# Side-chain swaps in an antibody Fv against a low molecular weight protein-tyrosine-phosphatase

Target, the phosphatase from Erysipelothrix rhusiopathiae: MKHILFVCLGNICRSPMAEGIFKNLYGDQYVVGSAATSSWEHGNPVHPGTASILEEMGVSTDGLSSTQIKINDFYEYDYIIGMDKRNVENILKIAPKGTEHKVYLFLDLVDDLKGQEVPDPYYTGDFEETKNLILQGSHAWNQFLTKKE

Starting Fv: VH: DVQLQESGPSLVKPSQTLSLTCSVTGDSVDDDPISWIRKFPGNRLEYMGYVKYNGSSGYNPSLKSRISITRDTSKNQYYLDLNSVTTEDTATYYCANPPLPYWGQGTLVTVSA VL: DIVLTQSPATLSVTPGNSVSLSCRASQSLRNALHWYQQKSHESPRLLIKYVSMLESGIPSRFSGSGSGTDFTLSINSVETEDFGMYFCQQDDSPPVTFGGGTKLEIK

Predicted complex (target, then binder):
Amino acid sequence: MKHILFVCLGNICRSPMAEGIFKNLYGDQYVVGSAATSSWEHGNPVHPGTASILEEMGVSTDGLSSTQIKINDFYEYDYIIGMDKRNVENILKIAPKGTEHKVYLFLDLVDDLKGQEVPDPYYTGDFEETKNLILQGSHAWNQFLTKKE
Amino acid sequence: DVQLQESGPSLVKPSQTLSLTCSVTGDSVDDDPISWIRKFPGNRLEYMGYVKYNGSSGYNPSLKSRISITRDTSKNQYYLDLNSVTTEDTATYYCANPPLPYWGQGTLVTVSA
Amino acid sequence: DIVLTQSPATLSVTPGNSVSLSCRASQSLRNALHWYQQKSHESPRLLIKYVSMLESGIPSRFSGSGSGTDFTLSINSVETEDFGMYFCQQDDSPPVTFGGGTKLEIK
């Protein structure tokens, strides 16, 4: 069973949305979590916009709170997936030697979107756009992970 | 941990461009994005805009035609340019990290002939 | 833009008494409503995040409550160090906006 960690800046908008969506679609096949690259949202709840998206899909946001990525996460997770290029850069800055190969950019597996970033709806205000991209990326990630079995 | 400090001129003449610098020290993980906020003499606060590490920015619509927020990643510096200032732009200017737990000390800019 | 209306504009209080400051939003917010204190010659300081979560290092005499469009900052037994400006701030929807402030002053 693969362990998947979604990572964004604050762990209140993008990565909790990805965690909730991925668990909802494929949760029986994976251990899924999310984390932040920064510390300033530590312990904070998901943003209301992300909570609305997840609740419309029937996914509870109870108990979800921002947690900063830790060194032990590189040993507990098989895939550590940044929502944007800055996330990937910051994850790699703390990655223990020999774990760098676990780090990916979320949309790199979507053929039309390789190298692209998941927009931060905190600033854009468009949580539906972010949801749509996360759905596309989640499908691509599930296809990739099932082929590696 | 992030420390932010604003710098620039304290006096600017009407019609000129106001240019300020935010210098950031500490862990660079905490400096994305950086925002500018100003406080008018009547204590009203206005969020001006932000710039992300990748250079993309967003501005308060009330300022969009006059404002530019940029960064130099090699210097860990963030810049505010506000064009065509008037005396109504007199304010204390702050830089802050989002979602705003850490603010710089602020710098008072007076716009006067 | 979401307008935050704070009342009263000025609140005079004798130290030791308790006060409540009001913030009303122009549309319903979930929990993205925060409170700042600003004393003379200082930068704003975050007091309360997400309606009711006390920021680390903030005295327990401060508390927050509310929902929808109506939010309250309460100070139990005001101390002399508490005098200054108080602002509410929302980041539920961009752009970020602030309330007009309440000045807390000695009676």

The site combined a stretch of the target from Trp40 to Glu55, the neighboring rings of Tyr122 and Tyr123, and a charged region around Arg14, Asp84, Arg86 and Asp120. The antibody's light chain (LC) lay against target Asn44, Pro45, Pro48 and Tyr122, while its heavy chain (HC) faced Trp40, Arg86 and Tyr123. Antibody residues carry an HC or LC label and are numbered sequentially along each chain; unlabeled residues belong to the target.

All structures were modeled, so every effect on binding is a prediction rather than a measurement. Each trial was made on, and compared with, the best design so far, called the baseline.

## Trial 1: LC asparagine 31 to isoleucine

LC Asn31, in CDR-L1, rested against Pro48. Computed binding went down sharply when it became isoleucine, and the swap was dropped. The variant could not be placed reliably on the target, so no contacts explained the loss. A branched, nonpolar side chain may have suited this loop poorly.

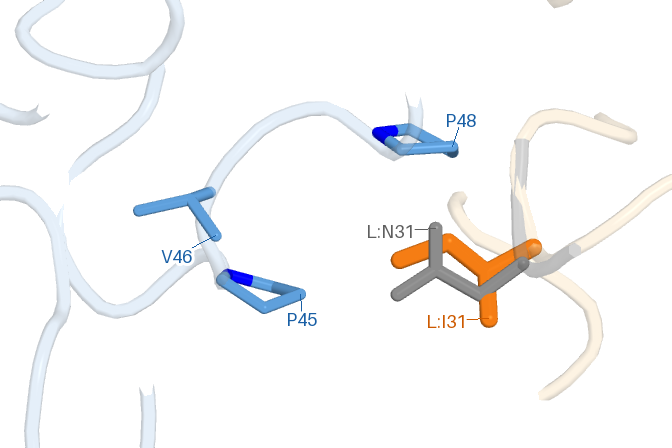
LC asparagine 31 to isoleucine, with the old side chain in gray, the new one in orange and target Pro45, Val46 and Pro48 in blue. These views use one predicted model apiece and draw its polar contacts as dashes; a bond that most other predictions lack is treated as absent in the text.

## Trial 2: LC aspartate 91 to tyrosine

In CDR-L3, LC Asp91 lay against Tyr122 and hydrogen-bonded to it, while its backbone bonded to His47. The tyrosine variant ranked far worse and was discarded. Its binding geometry was uncertain, but a bulky ring plausibly could not stand in for a compact hydrogen-bond acceptor.

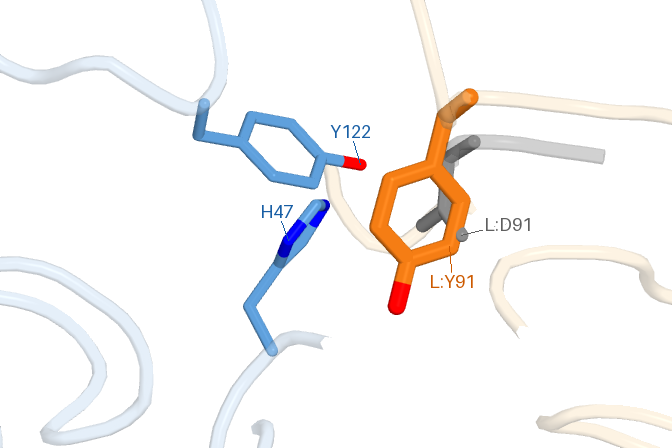
LC aspartate 91 to tyrosine, beside target His47 and Tyr122.

## Trial 3: HC tyrosine 50 to phenylalanine

This swap removed only the hydroxyl of HC Tyr50, a CDR-H2 residue in contact with Tyr123. It was predicted to impair binding, and tyrosine stayed. No dependable model of the complex emerged. The ring's polar group apparently mattered, although it had made no identified hydrogen bond to the target.

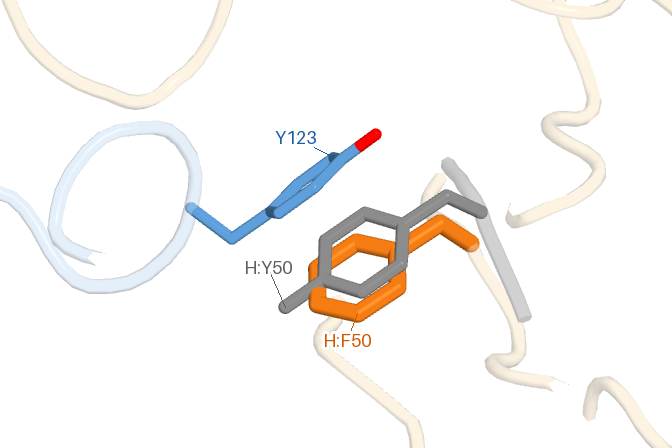
HC tyrosine 50 to phenylalanine, beside target Tyr123.

## Trial 4: HC tyrosine 53 to isoleucine and LC proline 94 to isoleucine

HC Tyr53 in CDR-H2 leaned on Arg86, and LC Pro94 in CDR-L3 sat against Gly125. With isoleucine at both positions, computed binding fell steeply, and neither swap was kept. The new interface was too uncertain to interpret. Losing an aromatic face beside arginine or a proline's restraint on the loop could each have been responsible.

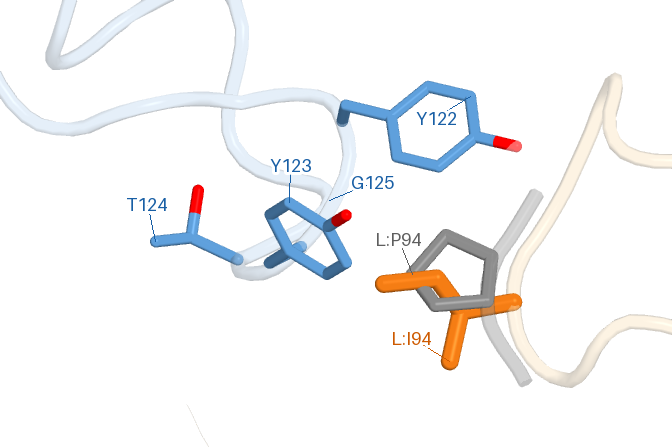
LC proline 94 to isoleucine, with target Tyr122, Tyr123, Thr124 and Gly125.

## Trial 5: HC tyrosine 50 to aspartate

Here the ring of HC Tyr50, which met Tyr123, gave way to a short acid. The design ranked far worse than the baseline and was set aside. Although no reliable structure resulted, the larger penalty than with phenylalanine suggested a cost for removing the ring, adding a charge, or both.

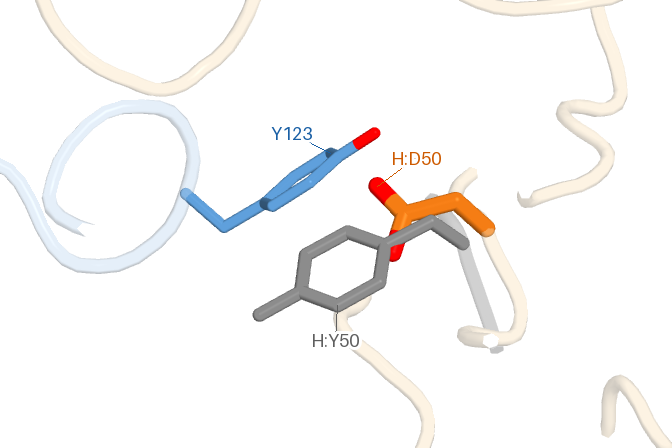
HC tyrosine 50 to aspartate, next to target Tyr123.

## Trial 6: LC aspartate 92 to leucine

LC Asp92, in CDR-L3, only grazed His47 and Pro48. Leucine was predicted to improve binding greatly, and this design became the baseline. The new side chain settled against Pro48, while LC Arg30 lost its hydrogen bond to that proline's backbone. A proline ring offers a nonpolar surface, which leucine probably covered more favorably than a carboxylate that prefers to remain in water.

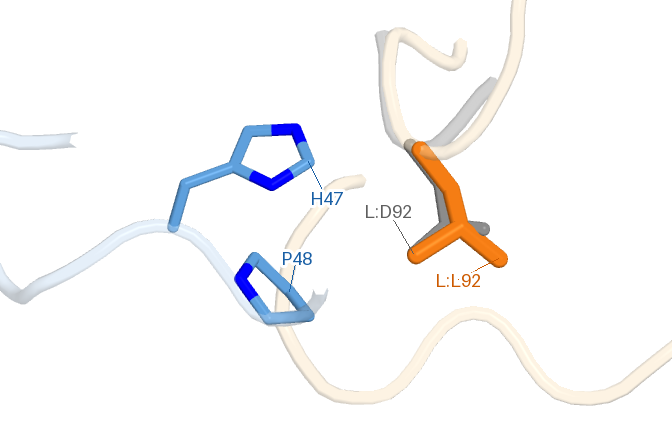
LC aspartate 92 to leucine, with target His47 and Pro48.

## Trial 7: HC aspartate 31 to glutamate and HC tyrosine 50 to histidine

HC Asp31 in CDR-H1 formed a salt bridge with Arg86, and HC Tyr50 touched Tyr123. Swapping both left computed binding about the same, so the baseline stood. The longer glutamate lost the bridge and only brushed Arg86. Histidine kept the Tyr123 contact, and packing appeared between HC Lys52 and Tyr123 and between LC Met53 and Pro45. A ring bearing a polar group may thus have sufficed at HC position 50, though the two swaps could have offset each other.

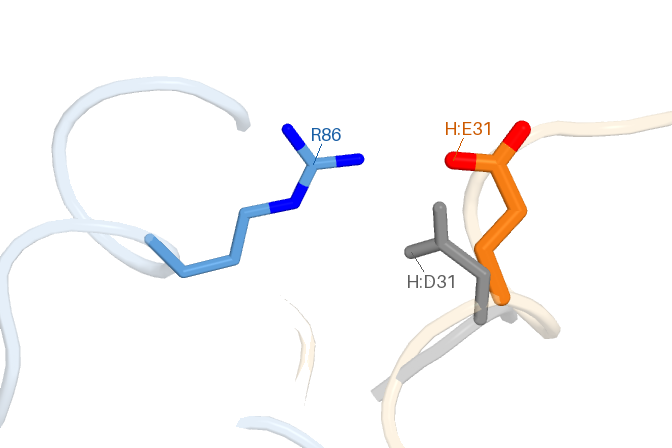
HC aspartate 31 to glutamate, near target Arg86.

## Trial 8: HC aspartate 32 to glycine and LC leucine 29 to isoleucine

HC Asp32 in CDR-H1 lay near the like charge of Asp84, while LC Leu29 in CDR-L1 scarcely reached Pro48. The double variant ranked about level with the baseline and was not adopted. Glycine made glancing contact with Leu9 and Trp40, and isoleucine had no stable partner. LC Met53 gained contact with Pro45, but HC Pro99 and HC Leu100 left Trp40, and LC Tyr50 lost its hydrogen bond to Glu41. These losses may have canceled any relief from repulsion.

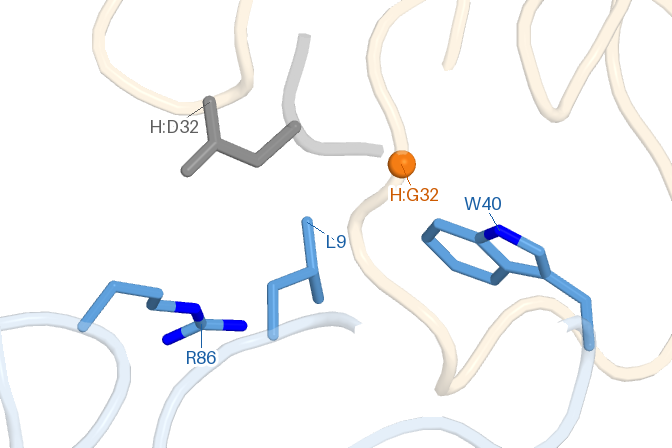
HC aspartate 32 to glycine, with target Leu9, Trp40 and Arg86.

## Trial 9: LC arginine 30 to glutamine

In the baseline, LC Arg30 of CDR-L1 lay along Pro48 and formed a salt bridge with Glu55. Computed binding went down with glutamine, so arginine was retained. Glutamine still met Pro48, but its neutral amide could not supply the ion pair, which was the likely cost. Elsewhere, LC Met53 gained contact with Pro45 and HC Leu100 lost contact with Trp40.

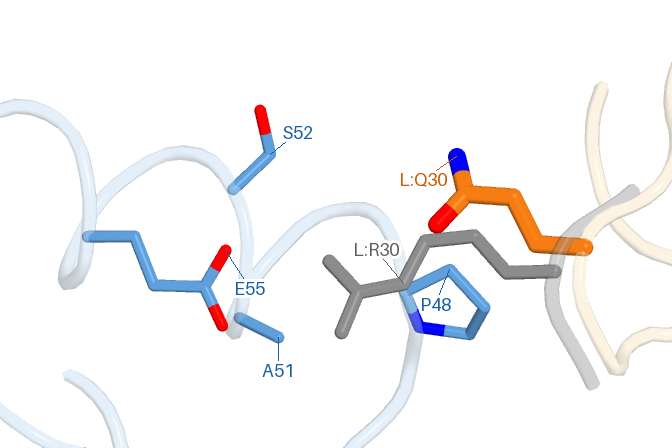
LC arginine 30 to glutamine, with target Pro48, Ala51, Ser52 and Glu55.

## Trial 10: HC aspartate 32 to asparagine and HC lysine 52 to tyrosine

Both original residues faced like charges: HC Asp32 was near Asp84, and HC Lys52, in CDR-H2, was near Arg14. Together the swaps ranked better, and both entered the baseline.

HC Asn32 rested on Trp40, while HC Tyr52 hydrogen-bonded to Arg14 and Asp120 and lay against Asp120 and Tyr123. Its neighbor HC Tyr53 gained packing and a hydrogen bond with Asp84, although HC Pro99 lost contact with Trp40. Exchanging repulsive charges for neutral polar groups probably helped, but neither swap could be credited alone.

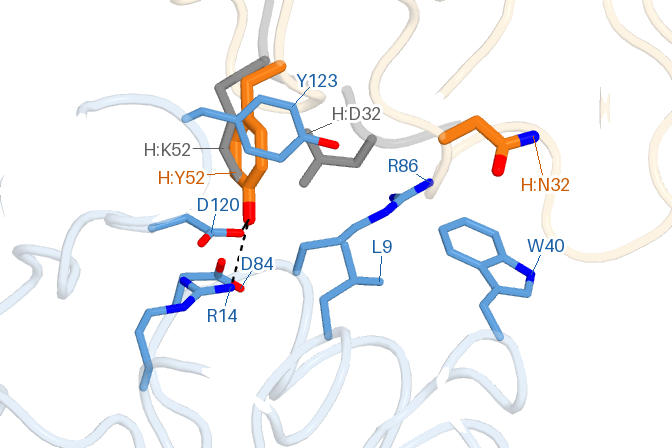
HC aspartate 32 to asparagine and HC lysine 52 to tyrosine, among target residues including Arg14, Trp40, Asp84, Asp120 and Tyr123.

## Trial 11: HC proline 33 to alanine

HC Pro33, in CDR-H1, nestled against Leu9, Trp40 and Tyr123. Alanine was predicted to impair binding and was rejected. It kept only the Tyr123 contact, and a new contact between HC Tyr102 and Trp40 evidently did not compensate. The proline ring seemed to fill the space among these hydrophobic side chains, and may also have stiffened the loop.

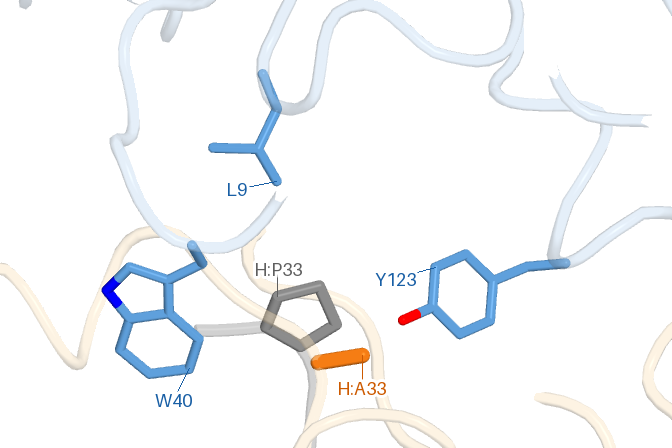
HC proline 33 to alanine, with target Leu9, Trp40 and Tyr123.

## Trial 12: HC tyrosine 52 to tryptophan and LC aspartate 91 to glutamate

These swaps enlarged HC Tyr52, which hydrogen-bonded to Arg14 and Asp120, and LC Asp91, which bonded to His47 and Tyr122. A large drop in computed binding followed, leaving the baseline unchanged. Tryptophan still lay against Asp120 and Tyr123 but lost the hydrogen bonds, whereas glutamate preserved the aspartate's contacts. This pointed toward the missing tyrosine hydroxyl, without excluding strain from the longer acid.

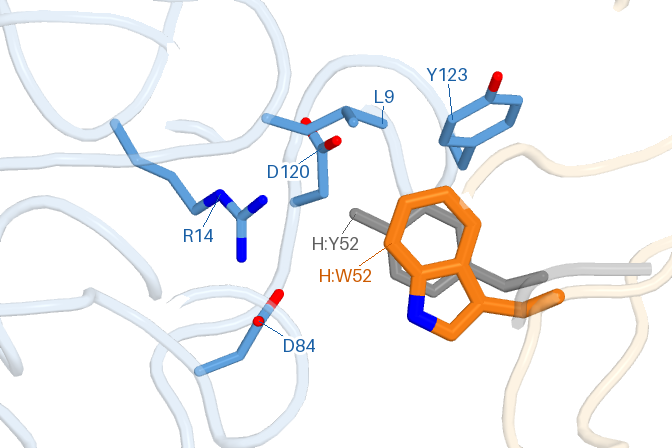
HC tyrosine 52 to tryptophan, with target Leu9, Arg14, Asp84, Asp120 and Tyr123.

## Trial 13: HC proline 99 to valine

HC Pro99, in CDR-H3, made only marginal contact with Tyr122. The valine design ranked worse and was not carried forward. Valine actually packed more fully against Tyr122, so the contacts did not explain the result. Proline may have mattered for the shape of the loop.

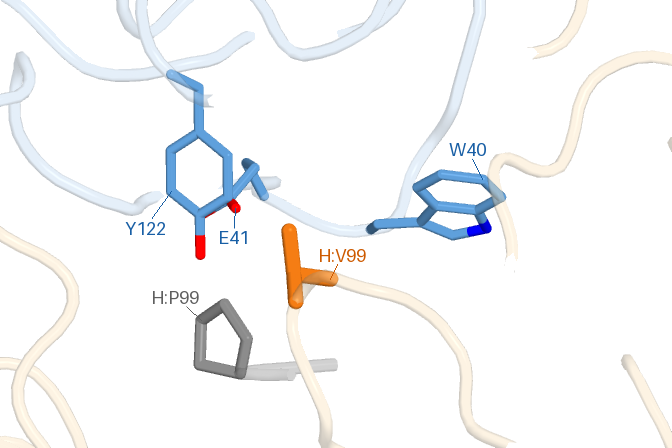
HC proline 99 to valine, near target Trp40, Glu41 and Tyr122.

## Trial 14: HC isoleucine 34 to tryptophan and HC proline 101 to glutamine

Neither HC Ile34 in CDR-H1 nor HC Pro101 in CDR-H3 touched the target consistently in the baseline. Computed binding went up when both were swapped, and the pair was kept. HC Trp34 now lay against Trp40, as did HC Pro98, while HC Gln101 just reached it. Fuller burial of the target's indole ring was a plausible reason, whether through the added aromatic surface, a rearranged CDR-H3, or both.

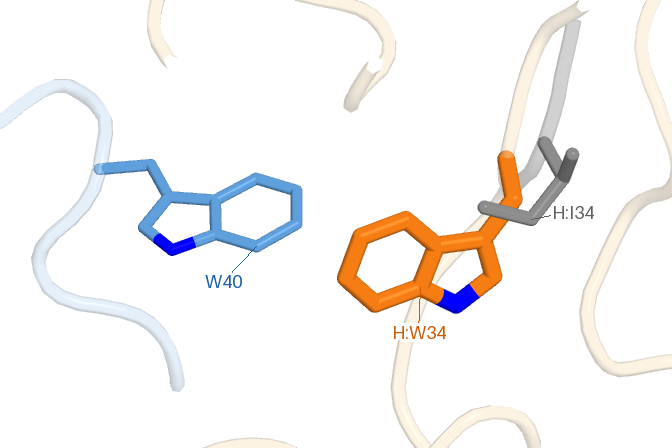
HC isoleucine 34 to tryptophan, beside target Trp40.

## Trial 15: HC tyrosine 52 to isoleucine and LC tyrosine 50 to leucine

HC Tyr52 bonded to Arg14 and Asp120, while LC Tyr50, in CDR-L2, bonded to Glu41 and covered Asn44 and Pro45. Making both aliphatic was predicted to impair binding severely, and the tyrosines stayed.

Isoleucine made no lasting target contact, and leucine met Pro45 and Pro48 without the Glu41 bond. Arg86 lost its backbone hydrogen bond with HC Asp30 and its salt bridge with HC Asp31, and now lay near the like charge of HC Arg71. HC Tyr53 traded its bond to Asp84 for one to Glu117, and HC Asp27 gained one to Trp40. Removing the two phenolic side chains had apparently shifted the wider interface, though their separate shares were unknown.

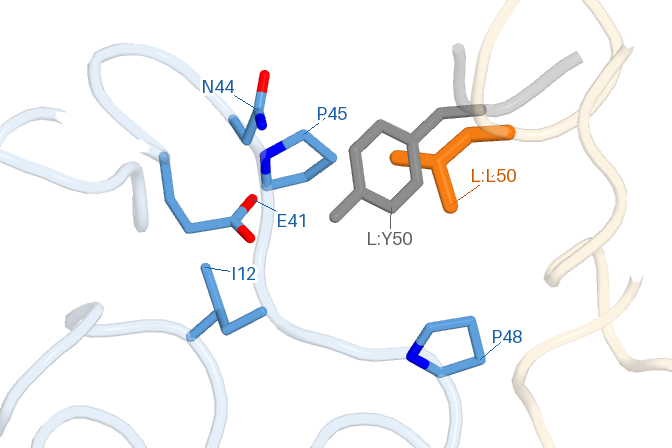
LC tyrosine 50 to leucine, with target Ile12, Glu41, Asn44, Pro45 and Pro48.

## The final design

The best design came from trial 14 and ranked far better than the start, with a confidently predicted interface. It carried LC aspartate 92 to leucine, HC aspartate 32 to asparagine, HC lysine 52 to tyrosine, HC isoleucine 34 to tryptophan and HC proline 101 to glutamine.

Final Fv: VH: DVQLQESGPSLVKPSQTLSLTCSVTGDSVDDNPWSWIRKFPGNRLEYMGYVYYNGSSGYNPSLKSRISITRDTSKNQYYLDLNSVTTEDTATYYCANPPLQYWGQGTLVTVSA VL: DIVLTQSPATLSVTPGNSVSLSCRASQSLRNALHWYQQKSHESPRLLIKYVSMLESGIPSRFSGSGSGTDFTLSINSVETEDFGMYFCQQDLSPPVTFGGGTKLEIK

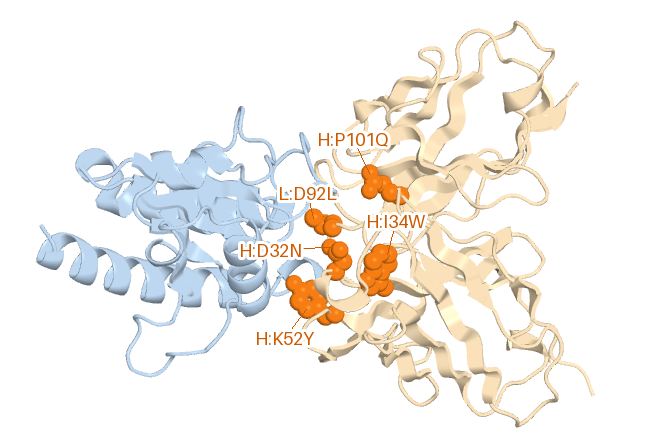
The whole final complex, with the target in pale blue, the antibody in pale orange and side chains that differ from the start as orange spheres.

## What the predictions favored

Over the target's nonpolar surfaces, the predictions favored close hydrophobic cover. The clearest case was leucine at LC 92 against Pro48, along with proline at HC 33 against Leu9 and Tyr123. Tryptophan at HC 34, against Trp40, was favored as part of a pair.

In the charged region, the preferred designs placed neutral asparagine at HC 32 and tyrosines at HC 52 and HC 53, the latter two bonding to Arg14, Asp120 and Asp84. Opposite charges completed the interface, with LC Arg30 meeting Glu55, and HC Asp30 and HC Asp31 meeting Arg86. The best design also retained a short acid at LC 91 for Tyr122, a polar ring at HC 50 for Tyr123, and tyrosine at LC 50 for Glu41.

The predictions argued against like charges near Arg14 and Asp84, although removing the acid at HC 32 did not always bring a gain. They also disfavored designs that stripped interface tyrosines of their polar groups or replaced the prolines at HC 33 and HC 99. Added hydrophobicity alone was no guide: beside the same Pro48, leucine at LC 92 raised computed binding greatly, whereas isoleucine at LC 31 lowered it sharply.